# Nanobody mutations against a Flavobacteriales HMA domain-containing protein

Target, an HMA domain-containing protein from a Flavobacteriales bacterium: MFSRLFHKGVWIALVLCSTVPVAAQEGRHQVQAVVDGVRSPQHAHQAAVLIRQLPGVDMGRVDHNTRNLLLHLDPASPVTQAQLEQVIAPLGMSLRCYRRGPIDGTPFRHLDPRTCGQAPADR

Starting nanobody: EVQLVESGGGLVQPGGSLRLSCAASGYTFSSLALGWYRQAPGKGREFVAAILTNGNTLYADSVKGRFTISRDNSKNTVYLQMNSLRAEDTAVYYCAAIRNSPNPRLYWGQGTQVTVSS

Predicted structure:
């Protein structure tokens, strides 16, 4: 009991061997930023609760020690830096070094709060 | 399970107004973020407005200044006041809710039709 008809139609199987570039699949997007004004782990948690309420967010966290914000969201999510800032501003927080892009399997790396947003060294 | 029921859709002339309502049940309402999305014929579903648990509001650029989202926690209801309606606002409008969770997702109502036509 085997369906060898697809074997005999080997050219159909070749058509099914589609390769879609990772960028064309538009999986989830990631947002990273540095958060200024985080005073404690509890304070960071308050921000995380709010950012998880944004349209299309799958995951959101704010880390007190690294001062990094991370979101995973639907590529169609309309969330902007300005909207994130509006949401966290009542907590006395603001963002620097905002970036958004597709999640492509690259290992996560924290932004360095000391250097992000600084002008390049002289020269 | 969050349940959402929309009402208030209908036919309206350009420049007119409608108020949509959405009653929520099956979860603590004050712990829900609430919003509205819309889908025009032949298009994908698009974000319109949201109101967070802290009362903060967000709007799509296309509706800012014309639409107002509000919530009444005593009635477990979210509203969308739509003013200065245009033909391009014609769509099915969906109420949406997000439970407070580390892995949030949207819950949807059945939708209500809004038609803006002369």
């Amino acid at each position: 009991m085997f369906s060898r008809l697809f074997h005999k139609g080997v050219w159909i199987a070749l058509v099914l061997c589609s390769t879609v570039p990772v960028a064309a699949q538009e999986g989830r997007h990631q947002v990273q930023a540095v958060v200024d004004g985080v005073r404690s782990p509890q304070h960071a948690h308050q921000a995380a609760v709010l950012i998880r309420q944004l349209p299309g967010v799958d995951m959101g966290r704010v880390d007190h020690n690294t001062r990094n914000l991370l979101l995973h969201l639907d590529p169609a999510s309309p969330v902007t830096q300005a909207q994130l800032e509006q949401v966290i501003a009542p907590l006395g927080m603001s963002l620097r070094c905002y970036r958004r892009g597709p999640i492509d399997g690259t290992p996560f790396r924290h932004l360095d709060p000391r250097t992000c947003g600084q002008a390049p060294a002289d020269r | 399970e969050v349940q959402l029921v929309e009402s208030g859709g209908g036919l309206v002339q350009p420049g007119g107004s409608l108020r949509l309502s959405c009653a929520a049940s099956g979860y603590t309402f004050s712990s829900l973020a609430l919003g509205w999305y819309r889908q025009a014929p032949g298009k994908g579903r698009e974000f319109v407005a949201a109101i967070l648990t802290n009362g903060n509001t967000l709007y799509a650029d296309s509706v800012k200044g014309r639409f107002t989202i509000s919530r009444d926690n005593s009635k477990n209801t979210v509203y969308l006041q739509m003013n200065s309606l245009r033909a391009e606002d014609t769509a099915v409008y969906y109420c949406a809710a997000i439970r407070n969770s580390p892995n949030p997702r949207l819950y949807w109502g059945q939708g209500t039709q809004v038609t803006v036509s002369s």

The target site spans one helix (Val49, Leu50, Arg52, Gln53), the loop after it (Leu54 to Val57), a strand (Asp58, Met59, Arg61), Pro78 in another loop and a second helix (Gln83, Gln86, Val87). Numbering is sequential along each chain, and all mutations are in the binder. Nothing here is measured in a lab: every structure and outcome is a computed prediction.

## Ala33Leu

Ala33, in CDR1, rests against target Gln53. Adding Ala33Leu should make binding much weaker than in the starting design. The mutant has no reliable pose, but a likely reason is that leucine needs more room than Gln53 leaves.

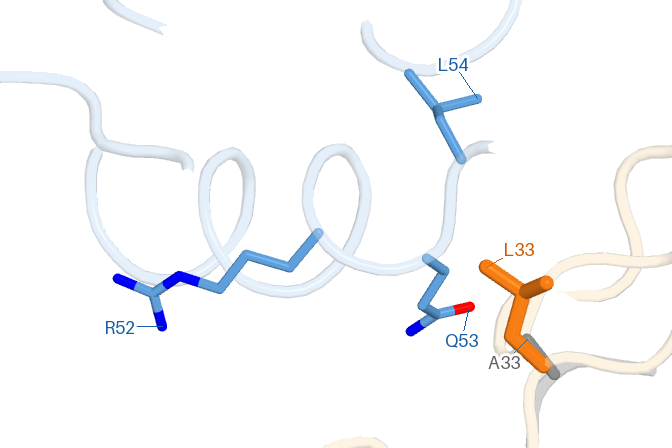
Ala33Leu on the earlier pose near target Arg52, Gln53 and Leu54, with the old side chain gray, the new one orange and target residues blue. Each close-up shows one of several predicted models, with close polar atoms joined by dashes; the text counts only contacts that most of the models share.

## Pro102Arg

Pro102, in CDR3, grazes target Arg52 and Asp58. Taken alone, Pro102Arg may well bind far less tightly than the starting design. No dependable pose emerges, though repulsion between the new positive charge and Arg52 is plausible.

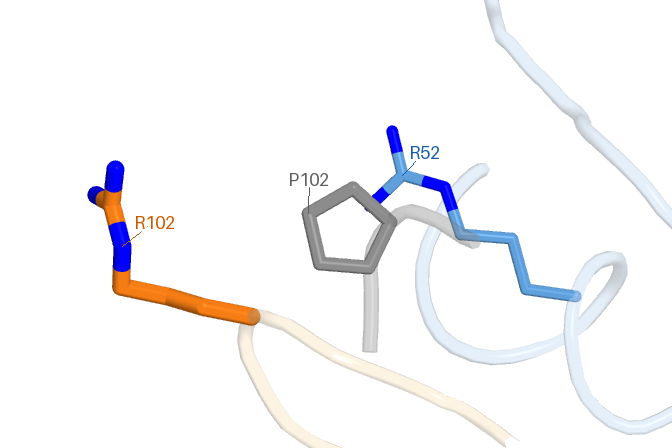
Pro102Arg on the earlier pose beside target Arg52.

## Leu58Tyr+Ser101Thr

Leu58, in CDR2, lies against target Leu54 and Gln83, while Ser101, in CDR3, brushes target Arg52. Swapped into the starting design, this pair severely impairs predicted binding. The pose is uncertain. Tyrosine may be too bulky for leucine's place, but the two effects cannot be separated.

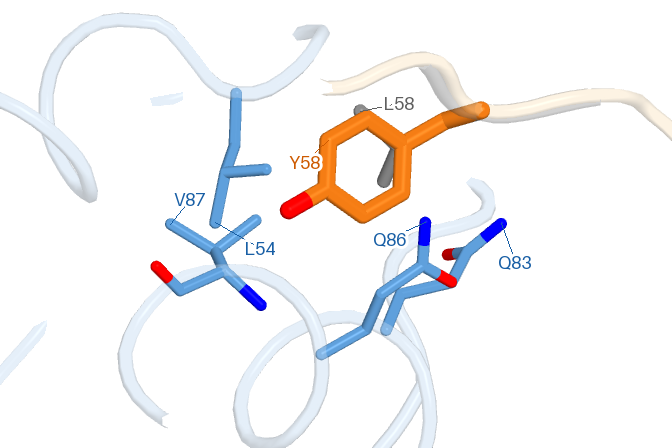
Leu58Tyr on the earlier pose among target Leu54, Gln83, Gln86 and Val87.

## Leu58Val+Ser101Ala

This mutant shortens Leu58, the neighbor of target Leu54 and Gln83, and removes the Ser101 hydroxyl near target Arg52. When introduced together, the mutations greatly weaken modelled binding, leaving no trustworthy pose. Valine may fall short of leucine's contacts, although Ser101Ala could also be responsible.

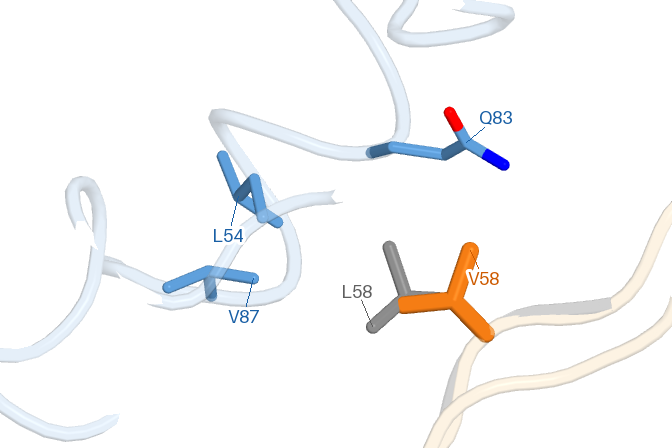
Leu58Val on the earlier pose near target Leu54, Gln83 and Val87.

## Leu52Arg

Leu52, in CDR2, touches target Gln53 and Val87, linking the two helices. Predicted binding, given Leu52Arg, drops sharply. The mutant cannot be placed with confidence. A long, charged side chain probably suits this partly nonpolar spot poorly.

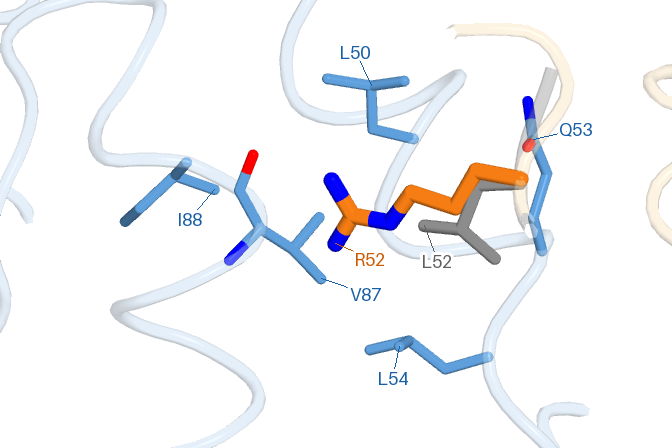
Leu52Arg on the earlier pose among target Leu50, Gln53, Leu54, Val87 and Ile88.

## Leu58Phe

Here Leu58, against target Leu54 and Gln83, changes on its own. Adding Leu58Phe should make binding weaker. The pose is again unreliable. Since phenylalanine is also hydrophobic, the result suggests that shape matters at this position, as the tyrosine and valine mutants hint.

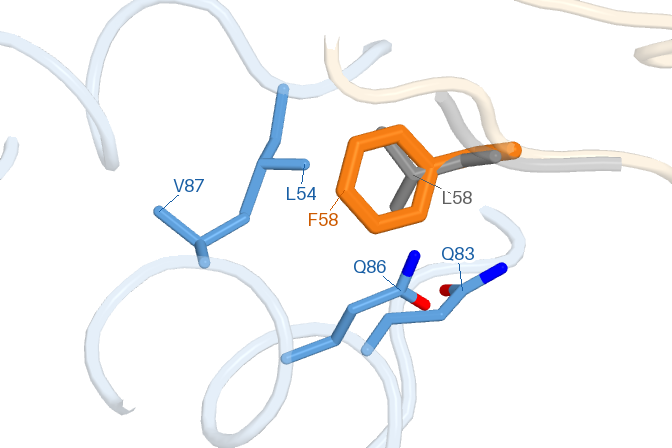
Leu58Phe near target Leu54, Gln83, Gln86 and Val87.

## Leu52Val

Valine shortens the binder side chain that meets target Gln53 and Val87. Taken alone, Leu52Val may well bind far less tightly than the starting design. There is no credible pose to inspect, but leucine's reach seems to matter as well as its nonpolar character.

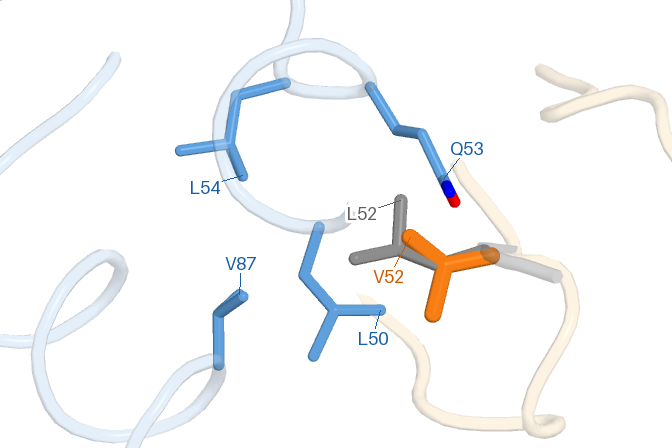
Leu52Val on the earlier pose near target Leu50, Gln53, Leu54 and Val87.

## Leu106Arg

Leu106, in CDR3, makes no lasting contact with the target. Swapped into the starting design, Leu106Arg boosts predicted binding. Arg106 forms a salt bridge with target Asp58, so the gain probably comes from bringing a long, positive side chain within reach of that acid. This mutant becomes the best design so far.

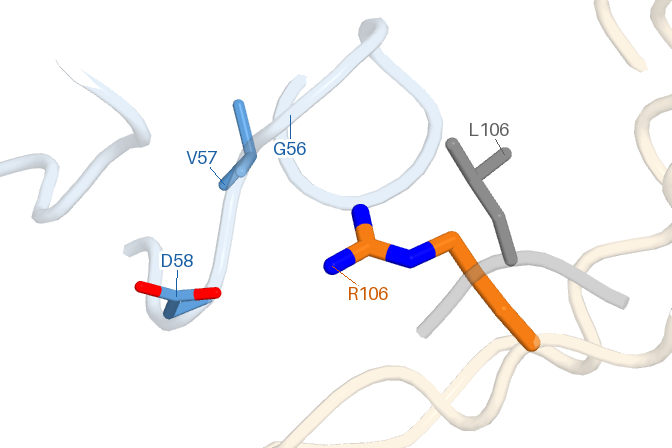
Leu106Arg beside target Gly56, Val57 and Asp58.

## Ala50Val

Ala50, in CDR2, has no persistent target contact. When introduced alongside Arg106, Ala50Val improves modelled binding. Val50 lightly touches target Gln53 and Pro55. Binder Arg106 gains hydrogen bonds to the backbone of target Leu54 and Val57, while binder Ile98 eases away from Gln53. Valine may fill a small gap and settle the binder against the loop. Both Val50 and Arg106 are carried forward.

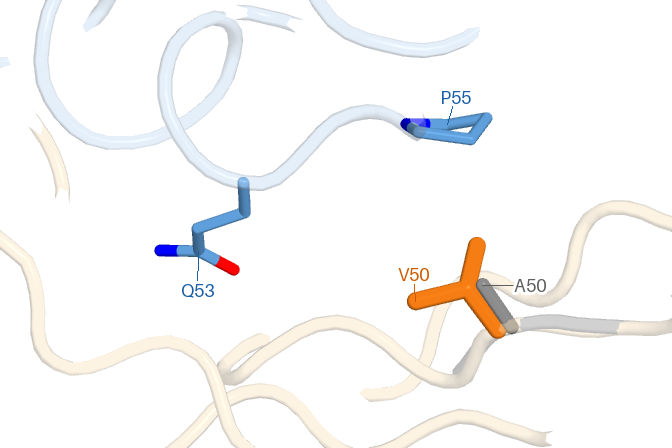
Ala50Val beside target Gln53 and Pro55.

## Pro102Asp

In the best design so far, Pro102 skims target Arg52, Asp58, Met59 and Gly60. Predicted binding, given Pro102Asp, stays about level. Asp102 forms a salt bridge with Arg52 and binder Ile98 returns to target Gln53, but binder Pro104 loses its contact with Asp58. These changes may cancel, and the mutant is not adopted.

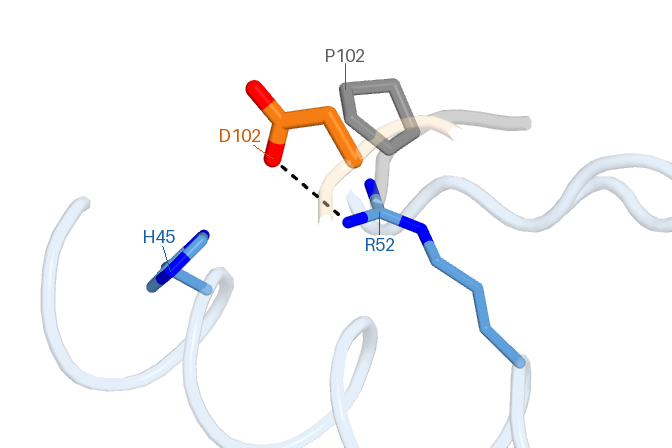
Pro102Asp near target His45 and Arg52.

## Ile98Trp

Ile98, in CDR3, makes only faint contact with target Arg52 and Gln53. Adding Ile98Trp to the best design so far should make binding weaker. Trp98 leans on Gln53 and hydrogen-bonds to its backbone, while binder Arg106 loses its bond to target Leu54. The contacts do not clearly explain the decline, and the mutant is set aside.

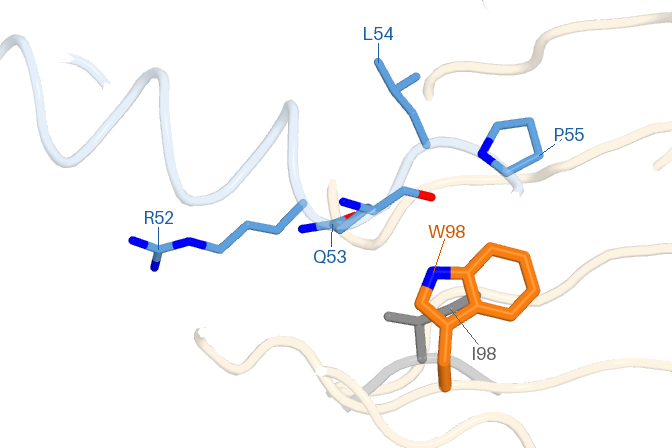
Ile98Trp beside target Arg52, Gln53, Leu54 and Pro55.

## Pro102Thr

Threonine replaces the proline that skims target Arg52 and Asp58 to Gly60. Taken alone, Pro102Thr may well bind about as tightly as the best design so far, which stays unchanged. Thr102 just reaches Arg52, and binder Pro104 again leaves Asp58. Proline thus appears dispensable, which points to charge or length as the problem with Pro102Arg.

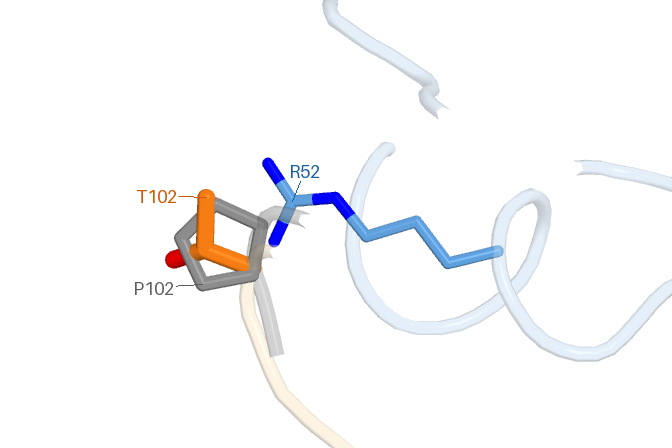
Pro102Thr beside target Arg52.

## Asn100Trp+Arg106Glu

Asn100, in CDR3, brushes target Val49 and Arg52, and Arg106 hydrogen-bonds to the backbone of target Leu54 and Val57. Swapped into the best design so far, this pair badly impairs predicted binding.

The pose shifts. Trp100 lies against target Arg52, Asp58 and Met59, while Glu106 only grazes target Phe6. Glutamate cannot donate arginine's hydrogen bonds and may be repelled by Asp58, but tryptophan's bulk could contribute too. Neither mutation is kept.

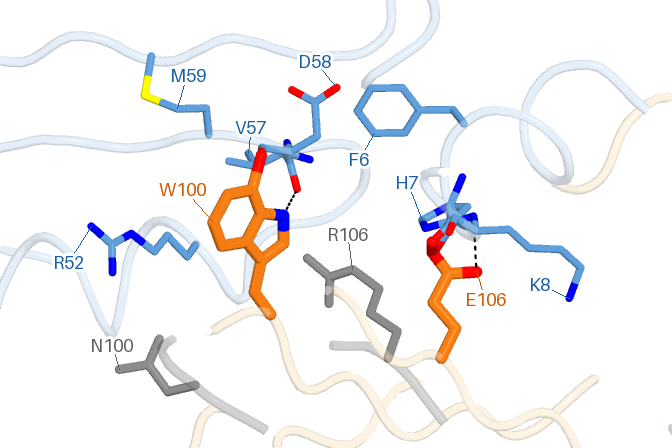
Asn100Trp+Arg106Glu with target Phe6, His7, Lys8, Arg52, Val57, Asp58 and Met59.

## Ile98Trp+Pro102Asp

Ile98 lightly touches target Arg52 and Gln53, and Pro102 skims Arg52 and Asp58 to Gly60. When introduced together into the best design so far, these mutations improve modelled binding, although neither does so alone.

Trp98 hydrogen-bonds to the Gln53 backbone and now rests on target Pro55 as well as Gln53. Asp102 pairs with target Arg61 instead of Arg52. Binder Asn103 gains a backbone-to-backbone hydrogen bond with target Asp58, Val50 closes on Pro55, and the binder's Tyr59 backbone bonds to target Gln83. Binder Pro104 leaves Arg52, and Arg106 loses its Leu54 bond. The pair seems to favor a different fit of CDR3 along the strand, and both mutations are carried forward.

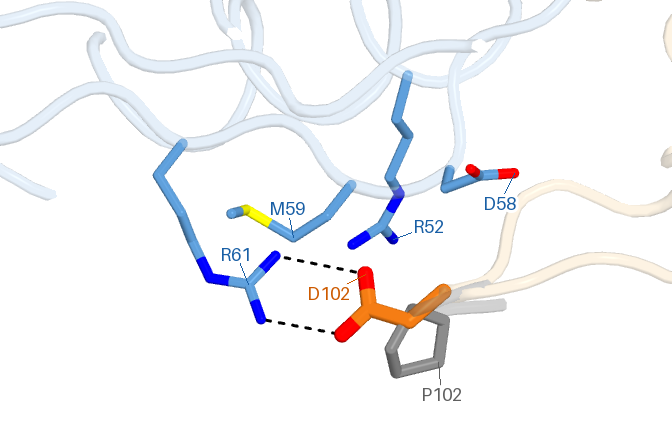
Pro102Asp, with the old binder laid onto the new pose, near target Arg52, Asp58, Met59 and Arg61.

## Leu52Tyr

Leu52 still sits against target Gln53 and Val87. Predicted binding, given Leu52Tyr, drops far below that of the best design so far, and no convincing pose remains. With the arginine and valine results, this suggests a space closely matched to leucine.

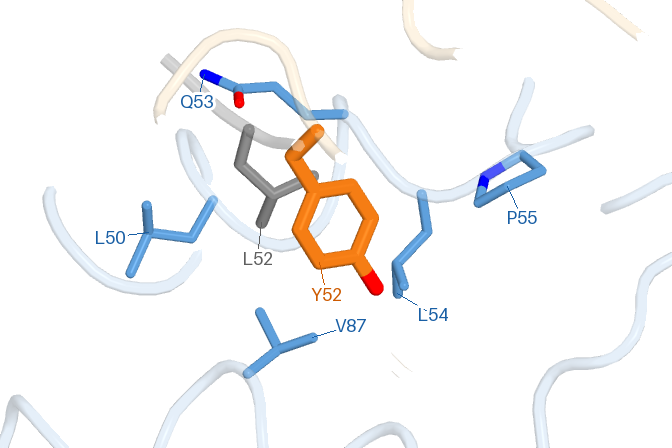
Leu52Tyr among target Leu50, Gln53, Leu54, Pro55 and Val87.

## The final design

The best design overall is Ala50Val+Ile98Trp+Pro102Asp+Leu106Arg. It has a confidently modelled interface and is predicted to bind far better than the start.

Final sequence: EVQLVESGGGLVQPGGSLRLSCAASGYTFSSLALGWYRQAPGKGREFVAVILTNGNTLYADSVKGRFTISRDNSKNTVYLQMNSLRAEDTAVYYCAAWRNSDNPRRYWGQGTQVTVSS

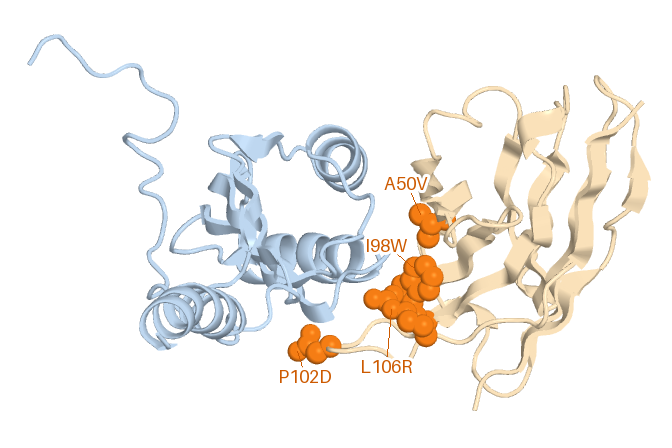
The final complex, with the target pale blue, the binder pale orange and the side chains that differ from the start as orange spheres.

## What this target wants from a binder

The predictions favor a close fit around target Gln53, which meets binder Ala33, Leu52, Thr53 and Trp98. Position 33 appears to need a small side chain, and leucine is preferred at 52 and 58, facing the second helix. The backbones of binder Thr57 and Tyr59 hydrogen-bond to that helix at Gln86 and Gln83. Target Pro55 takes nonpolar contacts from binder Phe47, Val50 and Trp98.

In CDR3, the predictions favor polar partners. Arg106 first pairs with target Asp58 and, in the final design, bonds to the Val57 backbone. Binder Asn100 bonds to target Arg52 and the Val49 backbone, Asn103 to the Asp58 backbone, and Asp102 pairs with target Arg61. Trp98 and Asp102 are favored only together, so a mutation that disappoints alone can still merit testing in combination.

The predictions argue against leucine at binder position 33, resizing Leu52, an aromatic ring at 58, arginine at 52 or 102, and Asn100Trp+Arg106Glu. Ser101 changes only alongside Leu58, so its own role remains unknown.